Redesigning a nanobody against Mth938 domain-containing protein

The target is Mth938 domain-containing protein: MASPTIASLSWGQMKVQGSTLTYKDCKVWPGGSRAWDWRETGTEHSPGVQPADVKEVAEKGVQTLVIGRGMSEALKVPPSTVEYLQKQGINVRVLQTEQAVKEYNALVAQGVRVGGVFHSTC

The starting nanobody, numbered sequentially along the chain: QVQLVESGGGLVQAGGSLRLSCAASGSINIRGDTGWYRQAPGKQRELVAAIDDGDFTYYADSVKGRFTISRDNAKNTVYLQMNSLKPGDTAVYYCNLNEYSPSGSDDYWGQGTQVTVSS

The predicted pose of the binder on its target:
Amino acid sequence: MASPTIASLSWGQMKVQGSTLTYKDCKVWPGGSRAWDWRETGTEHSPGVQPADVKEVAEKGVQTLVIGRGMSEALKVPPSTVEYLQKQGINVRVLQTEQAVKEYNALVAQGVRVGGVFHSTC
Amino acid sequence: QVQLVESGGGLVQAGGSLRLSCAASGSINIRGDTGWYRQAPGKQRELVAAIDDGDFTYYADSVKGRFTISRDNAKNTVYLQMNSLKPGDTAVYYCNLNEYSPSGSDDYWGQGTQVTVSS
């Protein structure tokens, strides 16, 4: 299954190829996407993204996982989450969300099995 | 059903100040990202300032240092303090709430309040 392209990003709004939904925050993986709802895991800006937030995407067999840490880079990504992914052989990219979407889409265009979690506000 | 009601707009001379308020009604737990957008005639609506549920803020470059967004959770109200107003700030100002939903996100808009800055 190919990774879907992120079709648009603006403050608090993301659209993903193959989805009719407009997401605030989203998870994407080869063949799918869904809302990234922080209430499911109890995530907050600090201490930030937890392994539980990325587990679903990691389990889709991605080579690279891109984390968009917010338009103002307010979302922390603790080393424990990066290490969790790296132990599974996953290349991790942590970026400001506009840059993260650009890099994610470039990897899609290269045919990389890329996944991501993206925070579209602060 | 959530309704967002803006107030505090009006006519002001350049260099003046206004404070906009956005009150949420309907007793819904509003802990989403709240923002102020503006739309001048013939232009697209643009984000001016935002505050998220963790109180982190964002400002458009055109208003940094002049506008301040704040929130009073007890009153379910978000404010935009607008100082050093310029004629280019003339627009209808809209309050927006963006929240998670089963369909991805819920997007709520107020009806708008007019701000007119005379030279």

All structures and binding effects here are model predictions, so experiments might show something different.

The first mutant, Y100H in CDR3, is expected to be a stronger binder than the starting nanobody. Tyr100 lies against target Lys24, Asp25 and Asp37 and hydrogen bonds to Asp25, while the smaller histidine keeps only Lys24. Elsewhere, binder Asp53 gains a salt bridge to Lys24 and the Thr57 backbone gains a hydrogen bond to target Ser72, although Asp33 and Ser105 each lose a hydrogen bond. The benefit may come from this resettling of the loops. Y100H becomes the reference, the design on which further substitutions are made and judged.

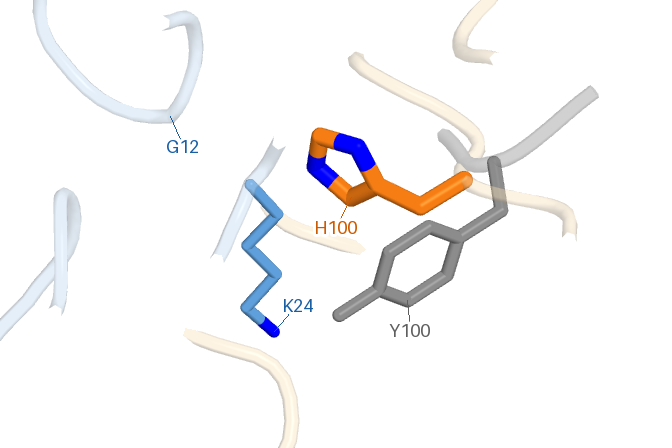
Y100H beside target Gly12 and Lys24, with the old side chain in gray, the new one in orange and target residues in blue. Dashes in these pictures mark polar contacts in a single prediction; the text follows the consensus of the predictions, so the two can differ.

I51L/H100P is predicted to be very damaging, and no reliable complex emerges. In the reference, CDR2 residue Ile51 only grazes target Trp11, while His100 rests on Lys24. Proline restricts the backbone and could distort CDR3, but the leucine may share the blame.

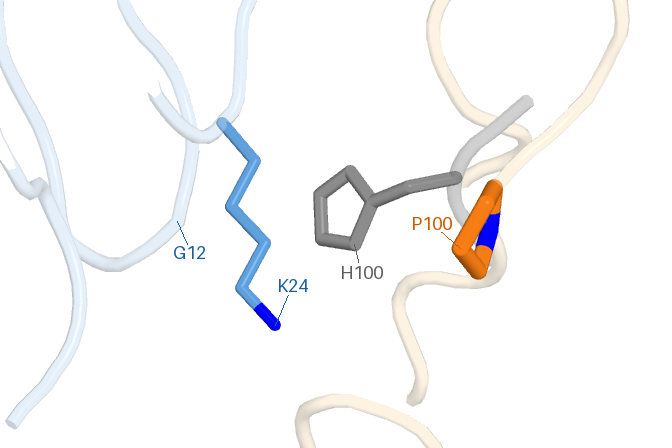
H100P shown with target Gly12 and Lys24.

D52N/D107Y is expected to be a weaker binder. In CDR2, Asp52 sits against target Trp11 and Cys122, whereas asparagine exchanges Trp11 for a hydrogen bond to His45. In CDR3, Asp107 hardly reaches target Gln13, and tyrosine bonds to the Gly12 backbone. The binder shifts, however, and loses both the Asp53 salt bridge and the Thr57 hydrogen bond. The new bonds apparently do not make up for that.

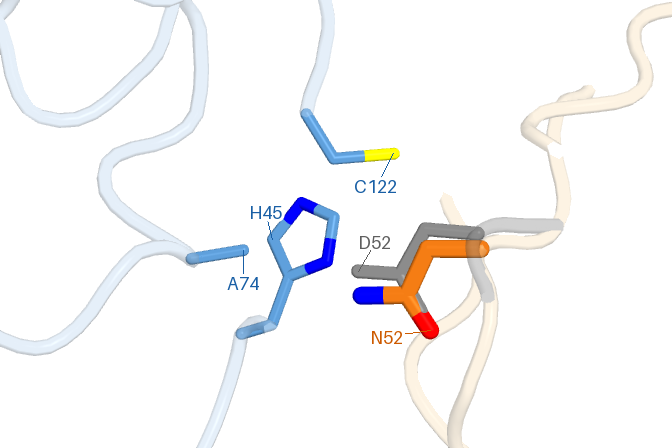
D52N shown with target His45, Ala74 and Cys122.

A50R/S105G is predicted to be severely damaging, leaving the binding mode uncertain. Ala50 in CDR2 sits directly against target Trp11, where a long, charged arginine probably has little room. Ser105 in CDR3 only brushes target Thr22, though a glycine there could loosen the loop.

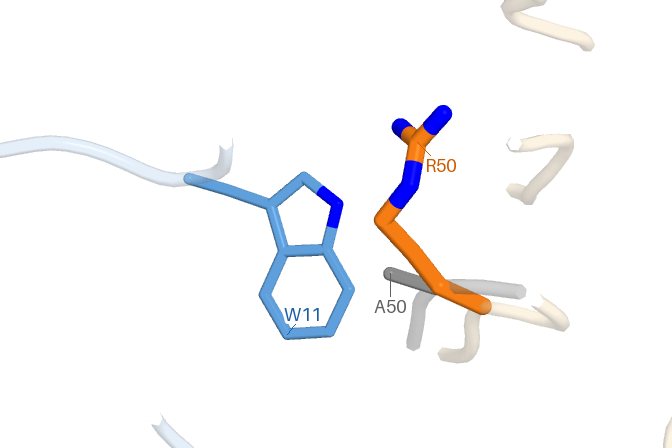
A50R shown with target Trp11.

F56Y/S105V is predicted to be advantageous. Tyr56 in CDR2 keeps the phenylalanine's contacts with target His45, Ala74 and Cys122, so the added hydroxyl seems to fit. Val105 presses against target Gln13 and Thr22, offering a branched, nonpolar surface where serine made little contact. That packing is a plausible source of the gain, though the two substitutions are not tested separately. Both enter the reference.

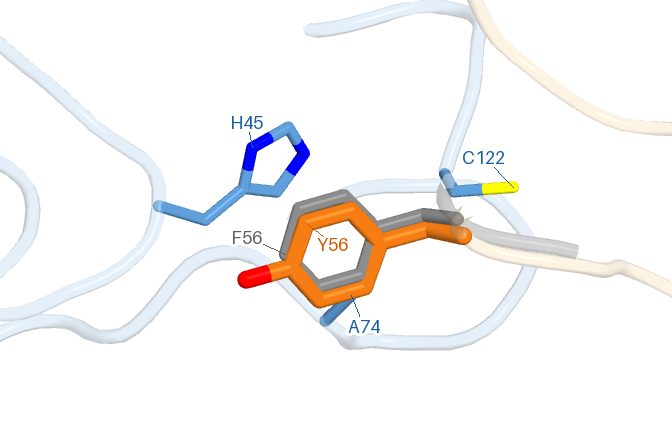
F56Y shown with target His45, Ala74 and Cys122.

N98L/S103E, both in CDR3, is expected to be a stronger binder too. Asn98 hydrogen bonds to target Gln13 in the reference, and leucine trades that bond for packing across Trp11, Gly12 and Gln13. Binder Asp52 also picks up contact with Trp11. Glu103, like the serine before it, only skims target Leu21. The contacts suggest that covering the tryptophan with a hydrophobic side chain is worth more than the lost bond, although the added charge may contribute. The pair is carried forward.

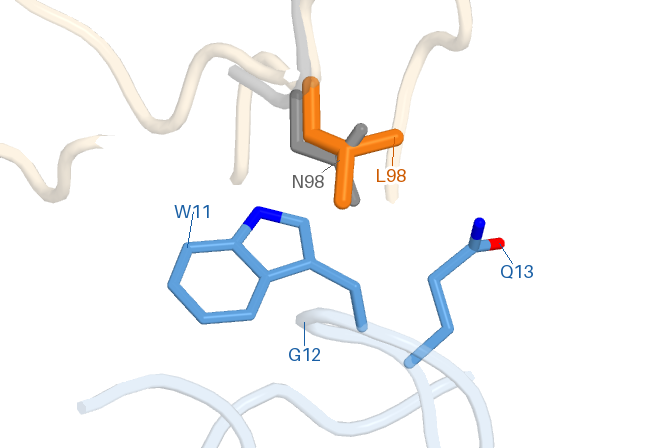
N98L shown with target Trp11, Gly12 and Gln13.

H100E is predicted to be tolerated, with essentially no change. By now His100 both touches target Lys24 and hydrogen bonds to the Gly12 backbone. Glutamate keeps only the Lys24 contact, and forms no salt bridge despite its charge. Meanwhile binder Val105 gains a backbone hydrogen bond with Thr22 and contacts with Tyr23 and Lys24, which may offset the loss. The reference keeps His100.

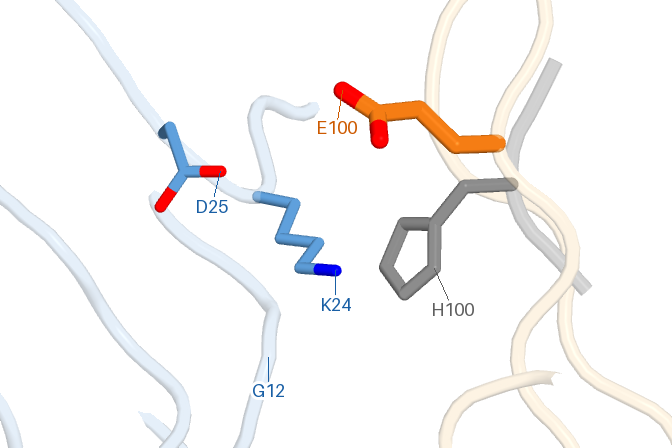
H100E shown with target Gly12, Lys24 and Asp25.

A50N/L98V is expected to be a far weaker binder, and it cannot be placed on the target with confidence. Both positions normally touch target Trp11. Asparagine brings a larger, polar group up to the ring, and valine has less reach than leucine, so either could spoil the fit.

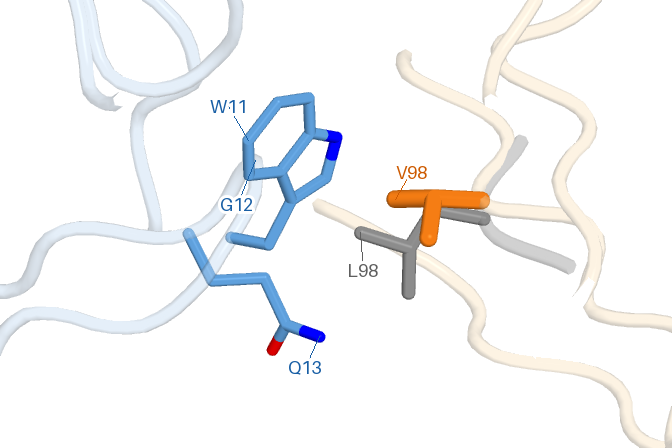
L98V shown with target Trp11, Gly12 and Gln13.

Y56Q/H100T is predicted to be strongly damaging. Gln56 still meets target Ala74 and Cys122 but loses His45, and Thr100 stays on Lys24 without the bond to Gly12. Binder Asp33, Asp52 and Val105 gain hydrogen bonds, while the contacts of Asp52 with Trp11, Thr57 with Ser72 and Tyr58 with Met71 disappear. Since H100E gives up the Gly12 bond at no net cost, suspicion falls on the missing aromatic ring at 56, though threonine is not cleared.

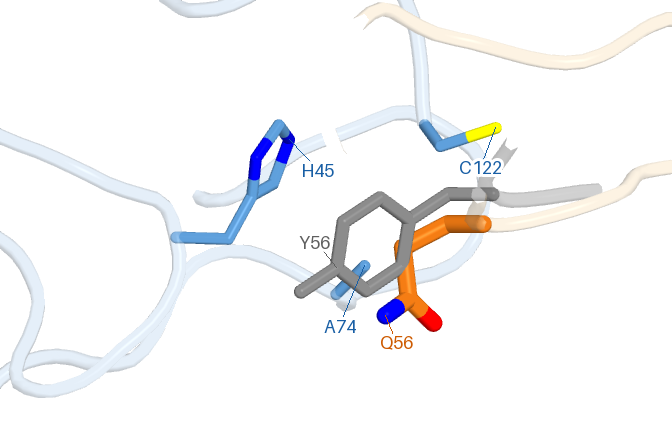
Y56Q shown with target His45, Ala74 and Cys122.

T34V/D107E is predicted to be advantageous. Position 34 in CDR1 has only marginal contact with target Trp11, whether threonine or valine. Glutamate at 107 is one carbon longer than aspartate and hydrogen bonds to target Gln13, which Asp107 scarcely reaches. Binder Tyr58 loses its contact with Trp11. The extra reach may explain the gain, but valine could also help within the nanobody's own fold. Both substitutions join the reference.

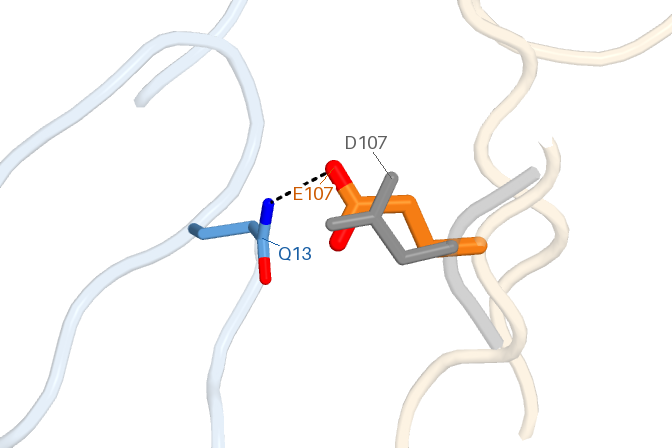
D107E shown with target Gln13.

A50I/E107T is expected to be a much weaker binder. Ile50 still touches target Trp11, Thr107 still bonds to Gln13, and binder Tyr58 returns to Trp11. The losses appear in CDR1, where Asp33 gives up its salt bridge to Lys24 and its contacts with Trp11 and Thr121. Perhaps the bulkier isoleucine nudges the tryptophan away from Asp33, though the lost charge at 107 could matter as well.

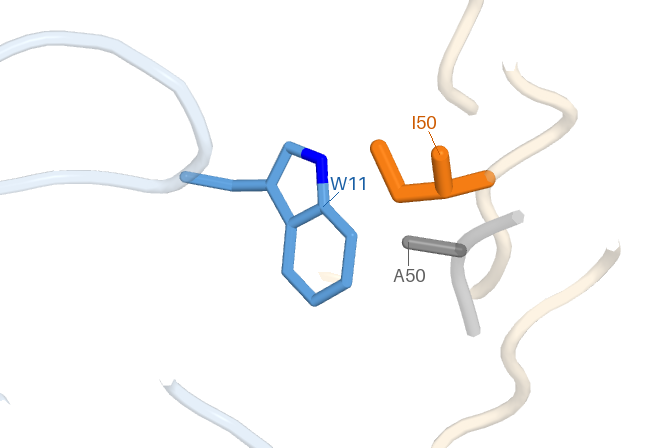
A50I shown with target Trp11.

For A50S/D52W, the prediction is heavy damage, with no dependable bound structure. Serine puts a hydroxyl beside target Trp11, and tryptophan brings a large ring system to the spot where Asp52 meets Trp11 and Cys122. Crowding at 52 is a reasonable guess, but the serine's effect cannot be separated from it.

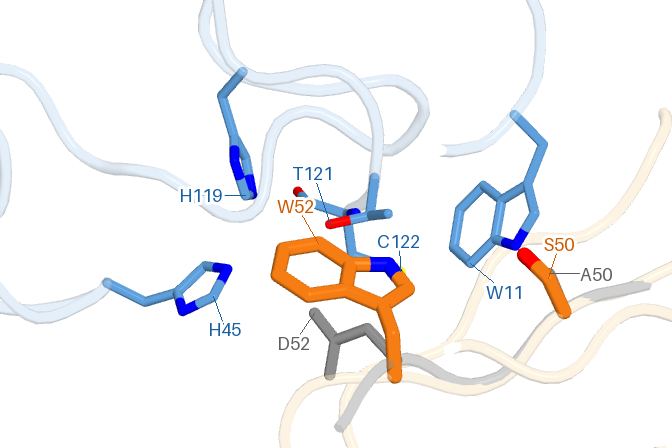
D52W and A50S shown with target Trp11, His45, His119, Thr121 and Cys122.

D52N/E103Q is expected to be a far weaker binder. Asn52 keeps target Trp11 and Cys122 and adds Thr121, binder Tyr58 regains Trp11, and Gln103 loses only a faint contact with Leu21. These contacts do not explain so large a drop. Each substitution removes a negative charge while preserving shape, which points tentatively to electrostatics.

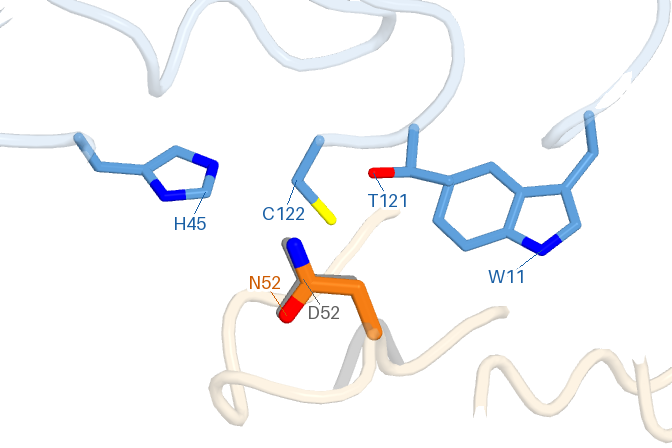
D52N shown with target Trp11, His45, Thr121 and Cys122.

G35L/D52A is predicted to be highly damaging. Leu35 in CDR1 makes real contact with target Trp11, which glycine only borders, and binder Tyr58 reaches it too. Ala52 keeps Trp11 but loses Cys122. Binder Asp33 comes off Thr121, and both the Asp53 salt bridge and the Thr57 hydrogen bond break. More packing on the tryptophan seems to be of little use when the surrounding interactions are lost.

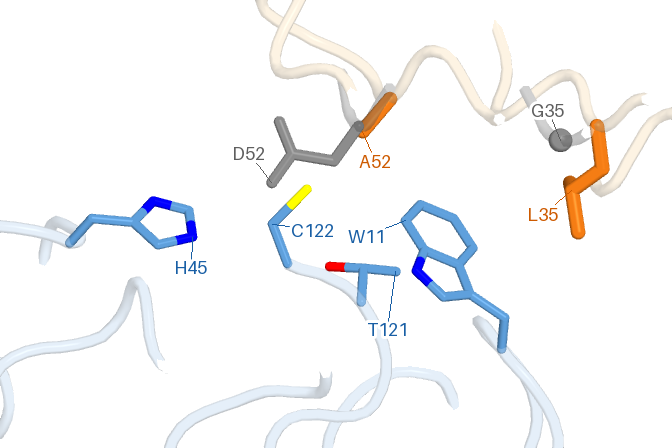
D52A and G35L shown with target Trp11, His45, Thr121 and Cys122.

D33E/G35E is expected to be a much weaker binder, with no trustworthy pose. Asp33 fits against target Trp11 and Thr121 while pairing with Lys24. Glutamate keeps the charge but may be too long for that arrangement, and a second glutamate at 35 probably pushes a charged group toward the tryptophan.

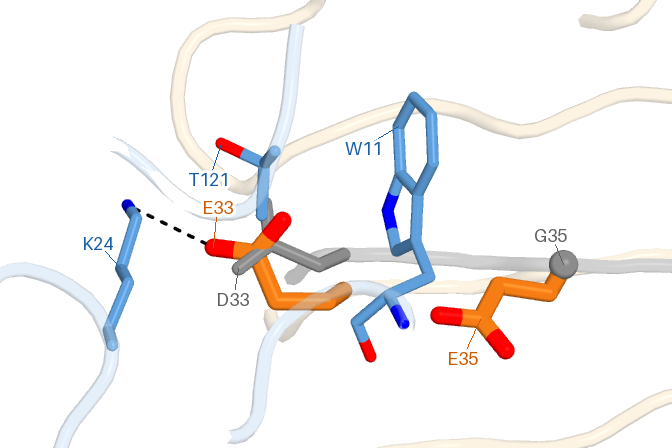
D33E and G35E shown with target Trp11, Lys24 and Thr121.

The best design is therefore T34V/F56Y/N98L/Y100H/S103E/S105V/D107E. It is expected to be a far stronger binder than the starting nanobody, and its interface is modelled with confidence.

Its sequence is: QVQLVESGGGLVQAGGSLRLSCAASGSINIRGDVGWYRQAPGKQRELVAAIDDGDYTYYADSVKGRFTISRDNAKNTVYLQMNSLKPGDTAVYYCNLLEHSPEGVDEYWGQGTQVTVSS

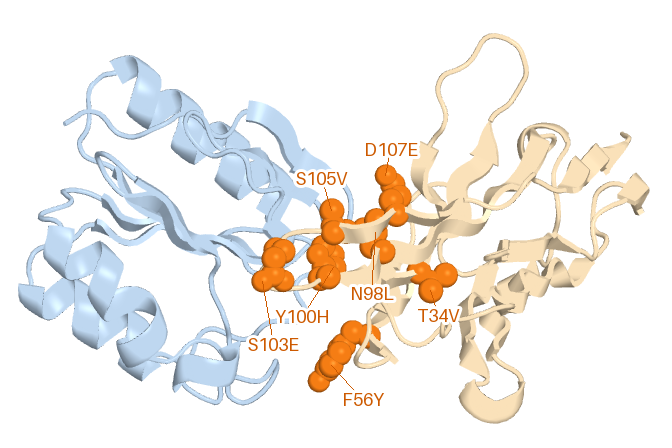
The final complex, with the target in pale blue, the binder in pale orange and the side chains that differ from the start as orange spheres.

The predictions favor a binder that fits closely around target Trp11, using Asp33, framework Leu47, Ala50, Asp52 and Leu98. They favor a hydrophobic leucine at 98, with small residues kept at 35 and 50. Around this center, binder Asp33 and Asp53 supply negative charge for target Lys24, an aromatic ring at 56 covers His45, Ala74 and Cys122, and the Thr57 backbone and Tyr58 hold the stretch at Met71 and Ser72. In CDR3, the preference is for histidine or glutamate over tyrosine at 100, valine at 105 against target Thr22, and glutamate at 107 to reach Gln13.

The changes to avoid are replacing Ala50 or Asp52, adding bulk or charge at 35, and probably removing the ring at 56 or placing proline at 100. All of these appear only in double mutants, so the individual blame is uncertain, with the most repeated evidence at 50 and 52. Across the series, new contacts tend not to improve predicted binding when they come at the expense of the salt bridges to target Lys24 or the hydrogen bond to Ser72.